The site on PcaG, from the Mycobacterium simiae complex, posed a problem of mixed chemistry. Tryptophans, phenylalanines and leucines lay among arginines and acidic side chains, so a binder had to cover greasy surface without stranding the charged groups beside it. The starting minibinder met this surface with an extended N-terminal segment and a pair of helices. All structures and effects on binding described here came from computation, not from experiment.

Target sequence: MAELPCTPGQTVGPFLHLGLPCTGEPADGPDAVRLHGTVYDGDGAPIPDALVELWQAEARWGRAATDTDGHYRFTTVVPGNPPFFAITVFARGLLDRLFTRAYLPGVDPDADPVLGTVDADRRPTMLCVAEGRADYRFDIRLQGPRETVFLAYRGAGG

Starting binder: SRVELSEEEVLADFELFVEMLKLAVKSYKDGDIDEEELEEIIASLISLIITIIKNYGSDSMSDYILAILELLKNSDLSIVREAYEELLEFLESQ

Backbone model:
Amino acid sequence: MAELPCTPGQTVGPFLHLGLPCTGEPADGPDAVRLHGTVYDGDGAPIPDALVELWQAEARWGRAATDTDGHYRFTTVVPGNPPFFAITVFARGLLDRLFTRAYLPGVDPDADPVLGTVDADRRPTMLCVAEGRADYRFDIRLQGPRETVFLAYRGAGG
Amino acid sequence: SRVELSEEEVLADFELFVEMLKLAVKSYKDGDIDEEELEEIIASLISLIITIIKNYGSDSMSDYILAILELLKNSDLSIVREAYEELLEFLESQ
């Protein structure tokens, strides 16, 4: 039981198993990181039971529901290239899931084809905040003046 | 506000999803995940794929969509076959 992946829930959401199982490694591994944050509604209130999914270019996937305080957590590895965690969120009141990216805080925005197109005053909503060694926070704000920048998959057909 | 992804970025996402489907099936066959975990992963990926196709369209992604369909069709796992049928029905409704 103590050696189970770090995301085995009793009654809550799926675990990060795709690619590299979450081994429960502490933050002292060379690439091991914690990514966590809070999902907020437009009034700044935390949203419980929001579903957050994580995708990484190293073929990693995770899914977690936010707790009663709106918190979610993943243990994974630092993204290499591209330097972001791909994030989706679904919550009560949304028609479809929303897509965003949690970029590492040292990324050069002009070197990234998506982040470079985001207005400079809005870019911080797509950046992780480093909270010490191998620990990143990424808060997600679904609406409001500090709304997270979300991605659109729109093509020729609109 | 929203940032539109380029065709290149959409295709990169689809390539990632194809790789994740392959890995999920392999992980199940290797015993690294169980059938319930496989079902959750497949359901999430198919839902995501359908959402993207619904918003972006399928014409420029046809090679990746065909690769996904081939992957799902060629599995003996009932869960994977159900996902294949769900995706195919969605595409036929377009």
């Amino acid at each position: 039981m103590a050696e189970l992946p770090c995301t085995p829930g009793q009654t809550v959401g799926p675990f990060l198993h795709l690619g590299l199982p979450c081994t429960g490694e502490p933050a002292d591994g060379p690439d091991a990181v914690r990514l966590h944050g809070t999902v907020y509604d437009g009034d700044g209130a935390p949203i419980p039971d929001a579903l957050v999914e994580l995708w990484q270019a190293e073929a990693r996937w995770g899914r977690a529901a936010t707790d009663t305080d709106g918190h979610y957590r993943f243990t994974t590895v630092v993204p290499g290239n591209p330097p972001f965690f791909a994030i989706t969120v679904f919550a009560r009141g949304l028609l479809d899931r929303l897509f965003t990216r949690a970029y590492l805080p040292g990324v050069d925005p002009d070197a990234d084809p998506v982040l470079g197109t985001v207005d400079a005053d809005r870019r911080p909503t797509m950046l992780c905040v480093a909270e010490g060694r191998a620990d990143y926070r990424f808060d997600i704000r679904l609406q409001g003046p500090r709304e997270t920048v979300f991605l659109a998959y729109r093509g020729a057909g609109g | 506000s929203r940032v539109e992804l380029s065709e290149e970025e959409v295709l990169a996402d689809f390539e990632l999803f194809v790789e994740m489907l392959k890995l999920a099936v392999k992980s199940y066959k290797d015993g690294d995940i169980d059938e319930e975990e496989l079902e959750e992963i497949i359901a999430s990926l198919i839902s995501l794929i359908i959402t993207i196709i619904k918003n972006y369209g399928s014409d420029s992604m046809s090679d990746y969509i065909l690769a996904i369909l081939e992957l799902l069709k060629n599995s003996d796992l009932s869960i994977v076959r159900e996902a294949y049928e769900e995706l195919l029905e969605f595409l036929e409704s377009q």

The first variant, I33L, was predicted to leave the stability of the complex about the same. Ile33, in the loop between the binder's helices, had no steady contact with the target. Leucine reached target His17, but that touch brought no evident benefit, and the starting design remained the parent sequence.

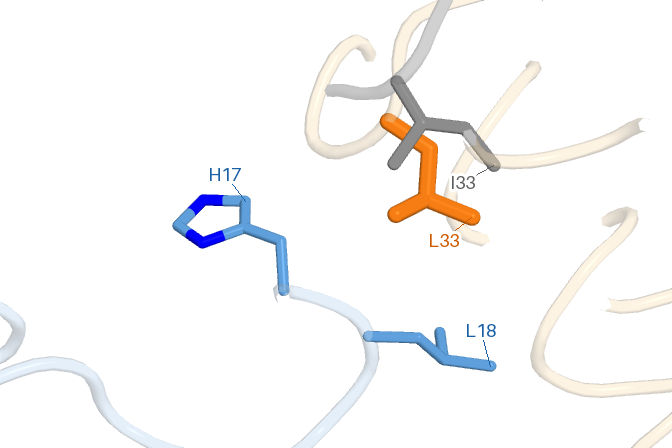
I33L near target His17 and Leu18, with the old side chain in gray, the new one in orange and target residues in blue. Each close-up shows one of several predicted models, with close polar atoms joined by dashes; the discussion ignores those that don't recur across predictions.

E40I was predicted to stabilize the complex greatly. Glu40, on the binder's second helix, had formed a salt bridge with target Arg63, whereas isoleucine packed against target Leu18 and Trp61. Elsewhere, binder Asp13 stopped packing on target Tyr153, and binder Ser44 lost its hydrogen bond to target Glu53. Covering nonpolar surface was probably worth more than the ion pair, which had to compete with water. This variant became the parent sequence.

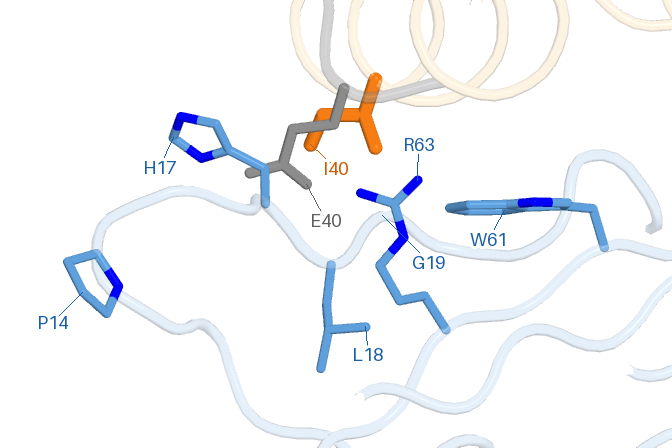
E40I with target Leu18, Trp61 and Arg63.

With V3L, the prediction was a large destabilization. Val3, in the binder's N-terminal segment, packed on target Val149 and Leu151 while its backbone hydrogen-bonded to target Phe150 and Ala152. Leucine kept the backbone bonds and the Leu151 contact but lost Val149. Valine, being compact and β-branched, may have better suited this strand-like pairing.

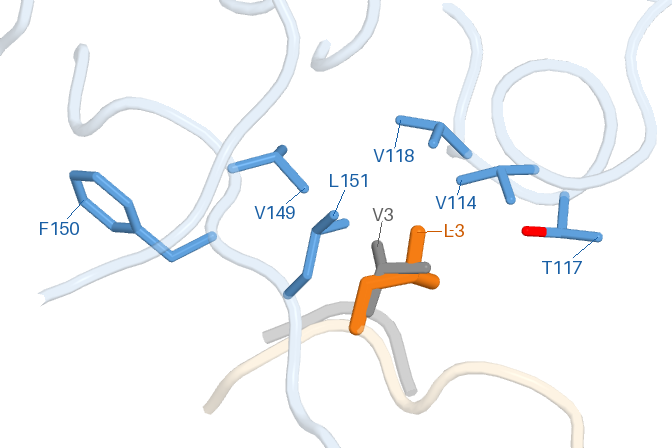
V3L beside target Val149, Phe150 and Leu151.

S58P, too, was predicted to destabilize the complex strongly. Neither serine nor proline made steady target contact from this binder loop. Binder Glu9 lost its salt bridge to target Arg101, though other contacts formed. Proline restricts the backbone and lacks an amide hydrogen, so the cost may have arisen within the binder itself.

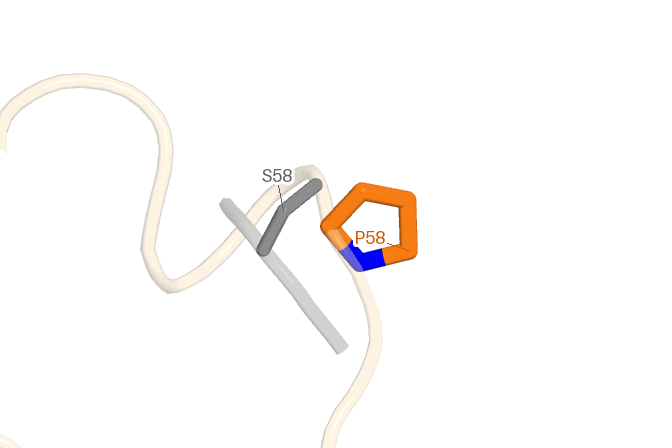
S58P, with no target residue close enough to be drawn.

The L48E swap was predicted to destabilize the complex. Leu48, on the binder's second helix, lay against target Trp55, Arg97 and Phe99. Glutamate still touched Trp55 and made a salt bridge with Arg97, but it lost Phe99 and sat near the like charge of target Glu53. Binder Ser47 also lost its hydrogen bond to Arg97. The new ion pair apparently could not pay for repulsion and poorer nonpolar packing.

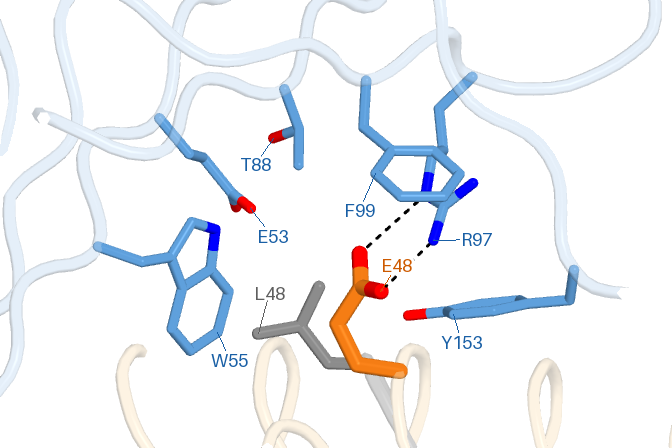
L48E among target Glu53, Trp55, Arg97 and Phe99.

I33M was likewise expected to make the complex less stable. In the current parent sequence, Ile33 only grazed target Pro21, and methionine found no steady partner. Binder Glu9 also let go of target Arg101 and Val114, a distant change that the local contacts did not explain.

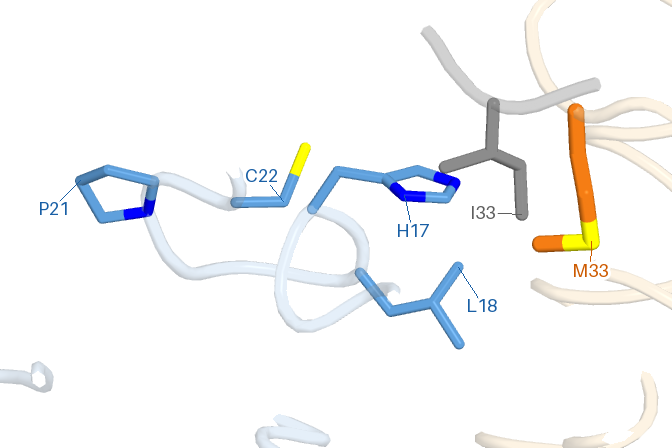
I33M near target His17, Leu18 and Pro21.

L48F brought a large predicted destabilization. Phenylalanine kept target Trp55 and Arg97 and reached Thr88 and Tyr153, but it lost Phe99, and the binder shifted. Binder Leu5, Leu16 and Tyr56 came away from target Val114, Ala57 and Gly155, respectively. Together with the glutamate result, this suggested that the position needed both leucine's nonpolar character and its moderate size.

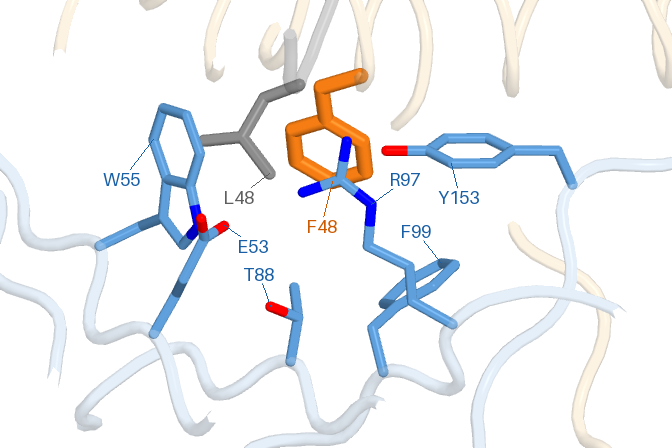
L48F with target Trp55, Thr88, Arg97, Phe99 and Tyr153.

For V3F, the model predicted a less stable complex. The ring preserved the backbone pairing and the contact with target Leu151, and it extended to target Val114, Thr117 and Val118. Like leucine, however, it gave up Val149, and here the binder also moved. Touching more of the target apparently did not replace valine's fit.

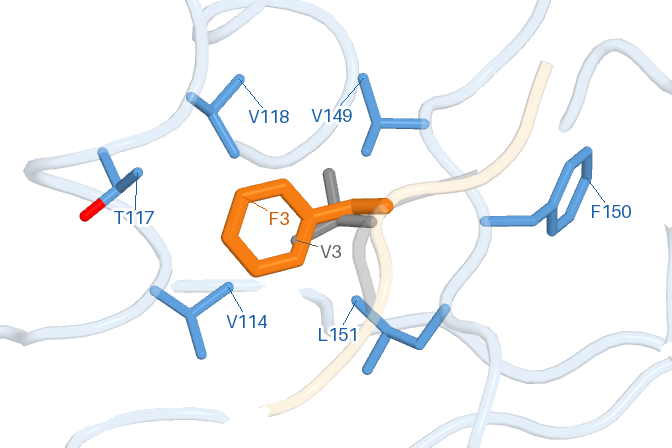
V3F with target Val114, Thr117, Val118, Val149 and Leu151.

R2Y made no appreciable difference to predicted stability. Arg2, near the binder's N-terminus, packed on target Phe150, and tyrosine did the same while adding target Ala152. Binder Ser1 gained a backbone hydrogen bond to Phe150, but binder Val3 lost target Leu151. These changes may have cancelled, and the arginine stayed.

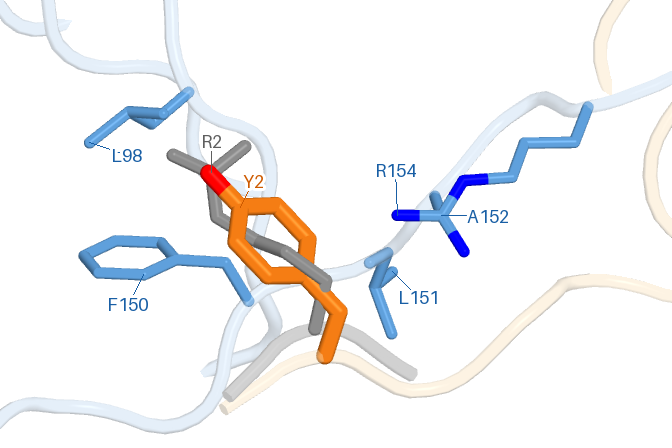
R2Y beside target Phe150, Leu151 and Ala152.

R2W was predicted to destabilize the complex severely. Tryptophan merely brushed target Val149 and Phe150, while binder Glu9 lost its salt bridge to target Arg101 and binder Leu16 left target Ala57. Since tyrosine had been tolerated, the likely trouble was the bulk or shape of the indole, rather than aromaticity or the loss of charge.

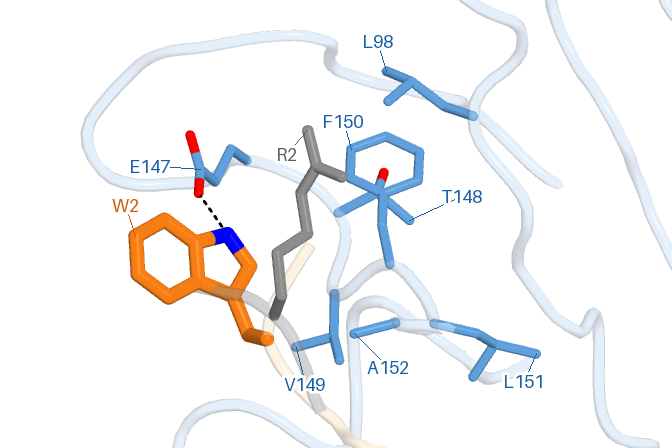
R2W beside target Val149 and Phe150.

T51Q was predicted to stabilize the complex. Thr51, on the binder's second helix, packed on target Arg97 and Phe99. Glutamine retained that packing, reached target Asp96, and hydrogen-bonded to both the backbone and the side chain of Arg97. Its longer arm probably let it cover the surface while delivering an amide to polar partners. The swap joined E40I in the parent sequence.

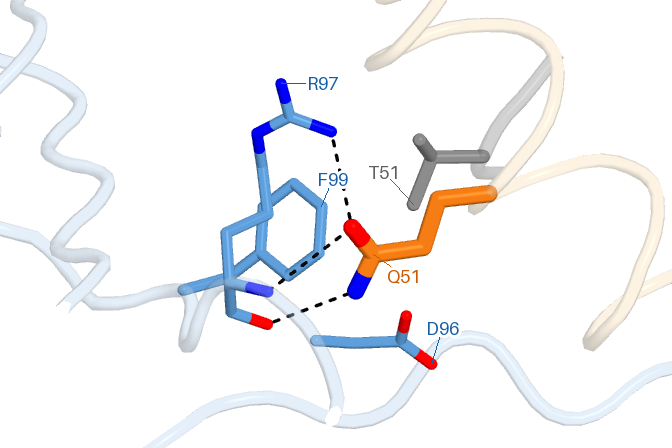
T51Q with target Asp96, Arg97 and Phe99.

I46L was predicted to destabilize the new parent's complex substantially. Neither side chain at this position on the second helix touched the target steadily, yet the binder shifted. Its Arg2 and Val3 lost target Leu151, and its Leu16 lost target Trp55, while new contacts formed elsewhere. Altered packing within the binder was a possible cause, but the interface contacts did not establish it.

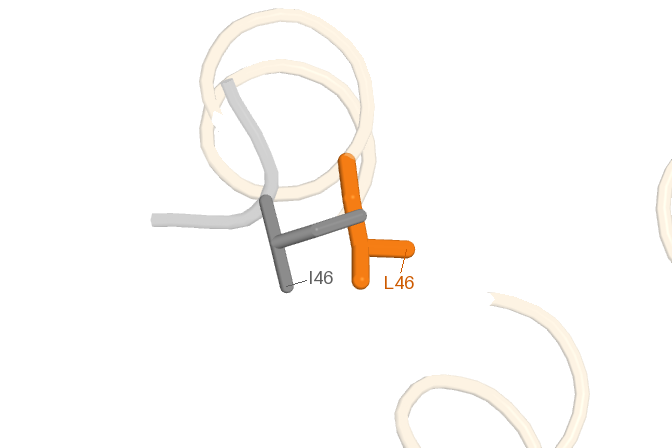
I46L, with no target residue within drawing range.

A large destabilization was also predicted for S27R. Ser27, on the binder's first helix, had rested against target Pro21, whereas arginine hydrogen-bonded to the backbone of target Glu58 in a shifted pose. The binder's N-terminal segment lost its packing on target Leu151 and the salt bridge from Glu4 to target Arg154. Accommodating the long side chain seemed to cost more than its hydrogen bond returned.

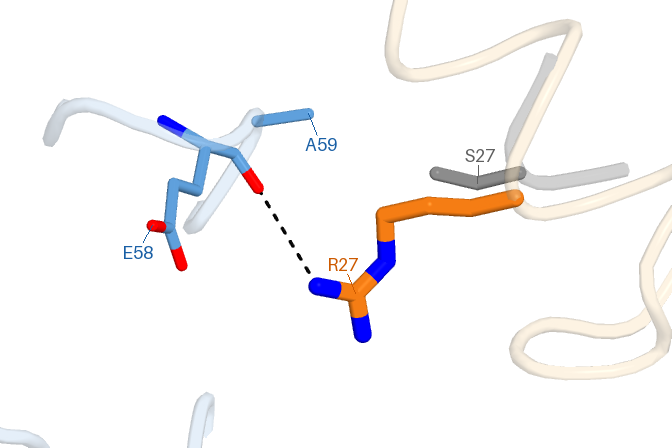
S27R near target Glu58 and Ala59, with the old binder laid onto the new pose.

L45A left the complex far less stable in the prediction. Leu45, on the binder's second helix, had only skimmed target Trp61, and alanine packed on target Trp55 as the binder repositioned. Binder Val3, Glu4 and Leu16 lost their hold on target Leu151, Arg154 and Ala59, respectively. The leucine may have mattered mainly by supporting the binder's own helices.

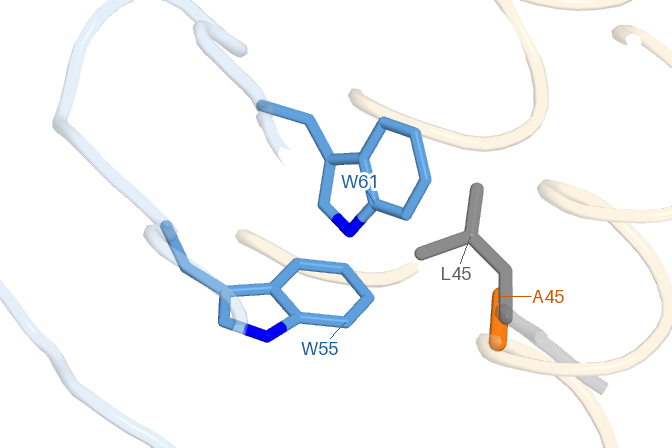
L45A near target Trp55 and Trp61.

The L23M variant was predicted to be about as stable in complex as the parent sequence. On the binder's first helix, the swap exchanged leucine's contact with target Leu20 for methionine's with target Ala59, and binder Arg2 and Leu16 shed some packing. Either nonpolar side chain seemed adequate, and leucine was retained.

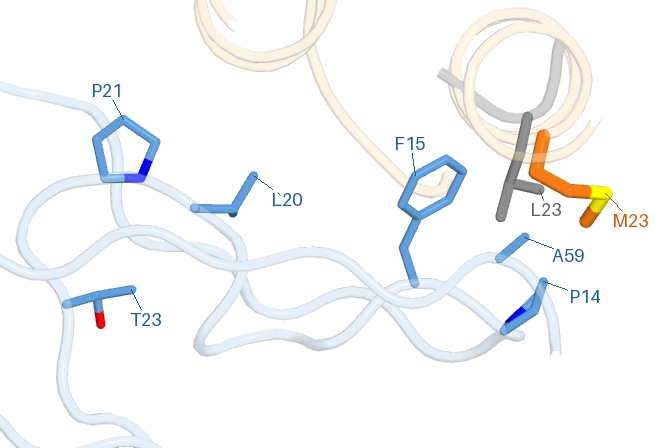
L23M with target Leu20 and Ala59.

E4D had essentially no predicted effect on stability. In the binder's N-terminal segment, aspartate packed on target Arg154 and formed a salt bridge with it, just as glutamate had. This pairing apparently tolerated a shorter acid, and the swap was not carried forward.

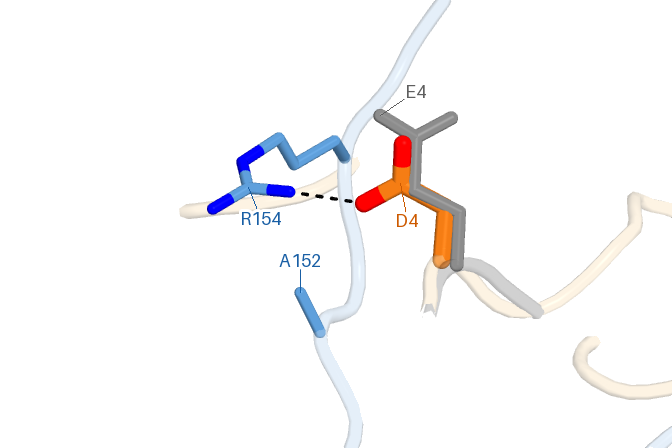
E4D with target Ala152 and Arg154.

D32E was predicted neither to stabilize nor to destabilize the complex noticeably. Asp32, in the loop between the binder's helices, lay just within reach of target Pro21, and the longer glutamate packed against it. That peripheral contact seemed to add little, so the parent sequence stood.

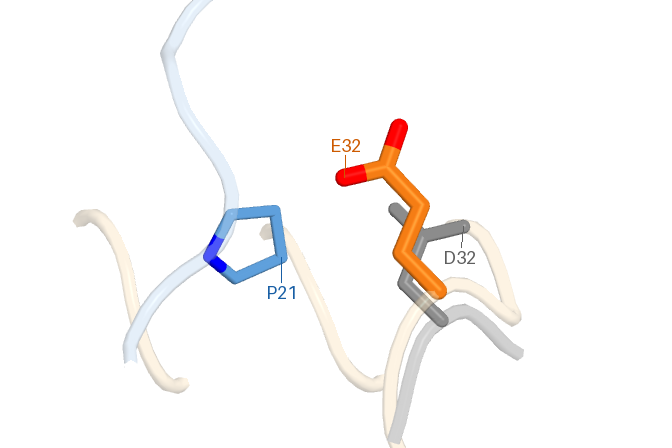
D32E beside target Pro21.

The best design overall carried E40I+T51Q. It was predicted to form a far more stable complex than the starting binder, and its interface was modelled with confidence.

Final binder: SRVELSEEEVLADFELFVEMLKLAVKSYKDGDIDEEELEIIIASLISLIIQIIKNYGSDSMSDYILAILELLKNSDLSIVREAYEELLEFLESQ

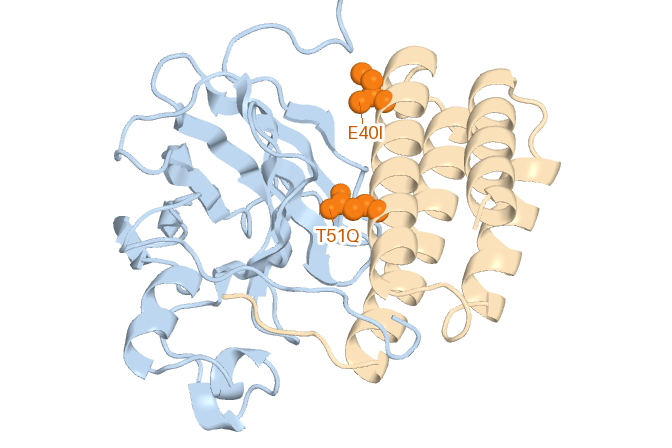
The whole final complex, with the target in pale blue, the binder in pale orange and the side chains that differ from the start as orange spheres.

The predictions favored a binder that covered the target's nonpolar surface with side chains of the right size. Binder Leu16, Phe17, Met20 and Ile41 lay over the patch around target Trp55 and Trp61. Position 40 did better with isoleucine against target Leu18 than with a salt-bridging acid, and position 48 preferred leucine against target Trp55 and Phe99. Next to it, Gln51 supplied the long, neutral, hydrogen-bonding side chain that suited target Arg97.

The binder's N-terminal segment paired with the backbone of target Phe150 and Ala152, with valine favored at position 3, arginine or tyrosine at 2, and either acid at 4 facing target Arg154. Binder Leu5, Val10, Asp13, Ile52, Asn55 and Tyr56 surrounded target Tyr153, although none of them was varied.

The predictions argued against an acid or an aromatic ring at binder position 48, larger residues at 3, tryptophan at 2, arginine at 27, methionine at 33 and proline at 58. They also favored keeping Leu45 and Ile46, where swaps displaced the binder even though the original side chains made little or no contact with the target.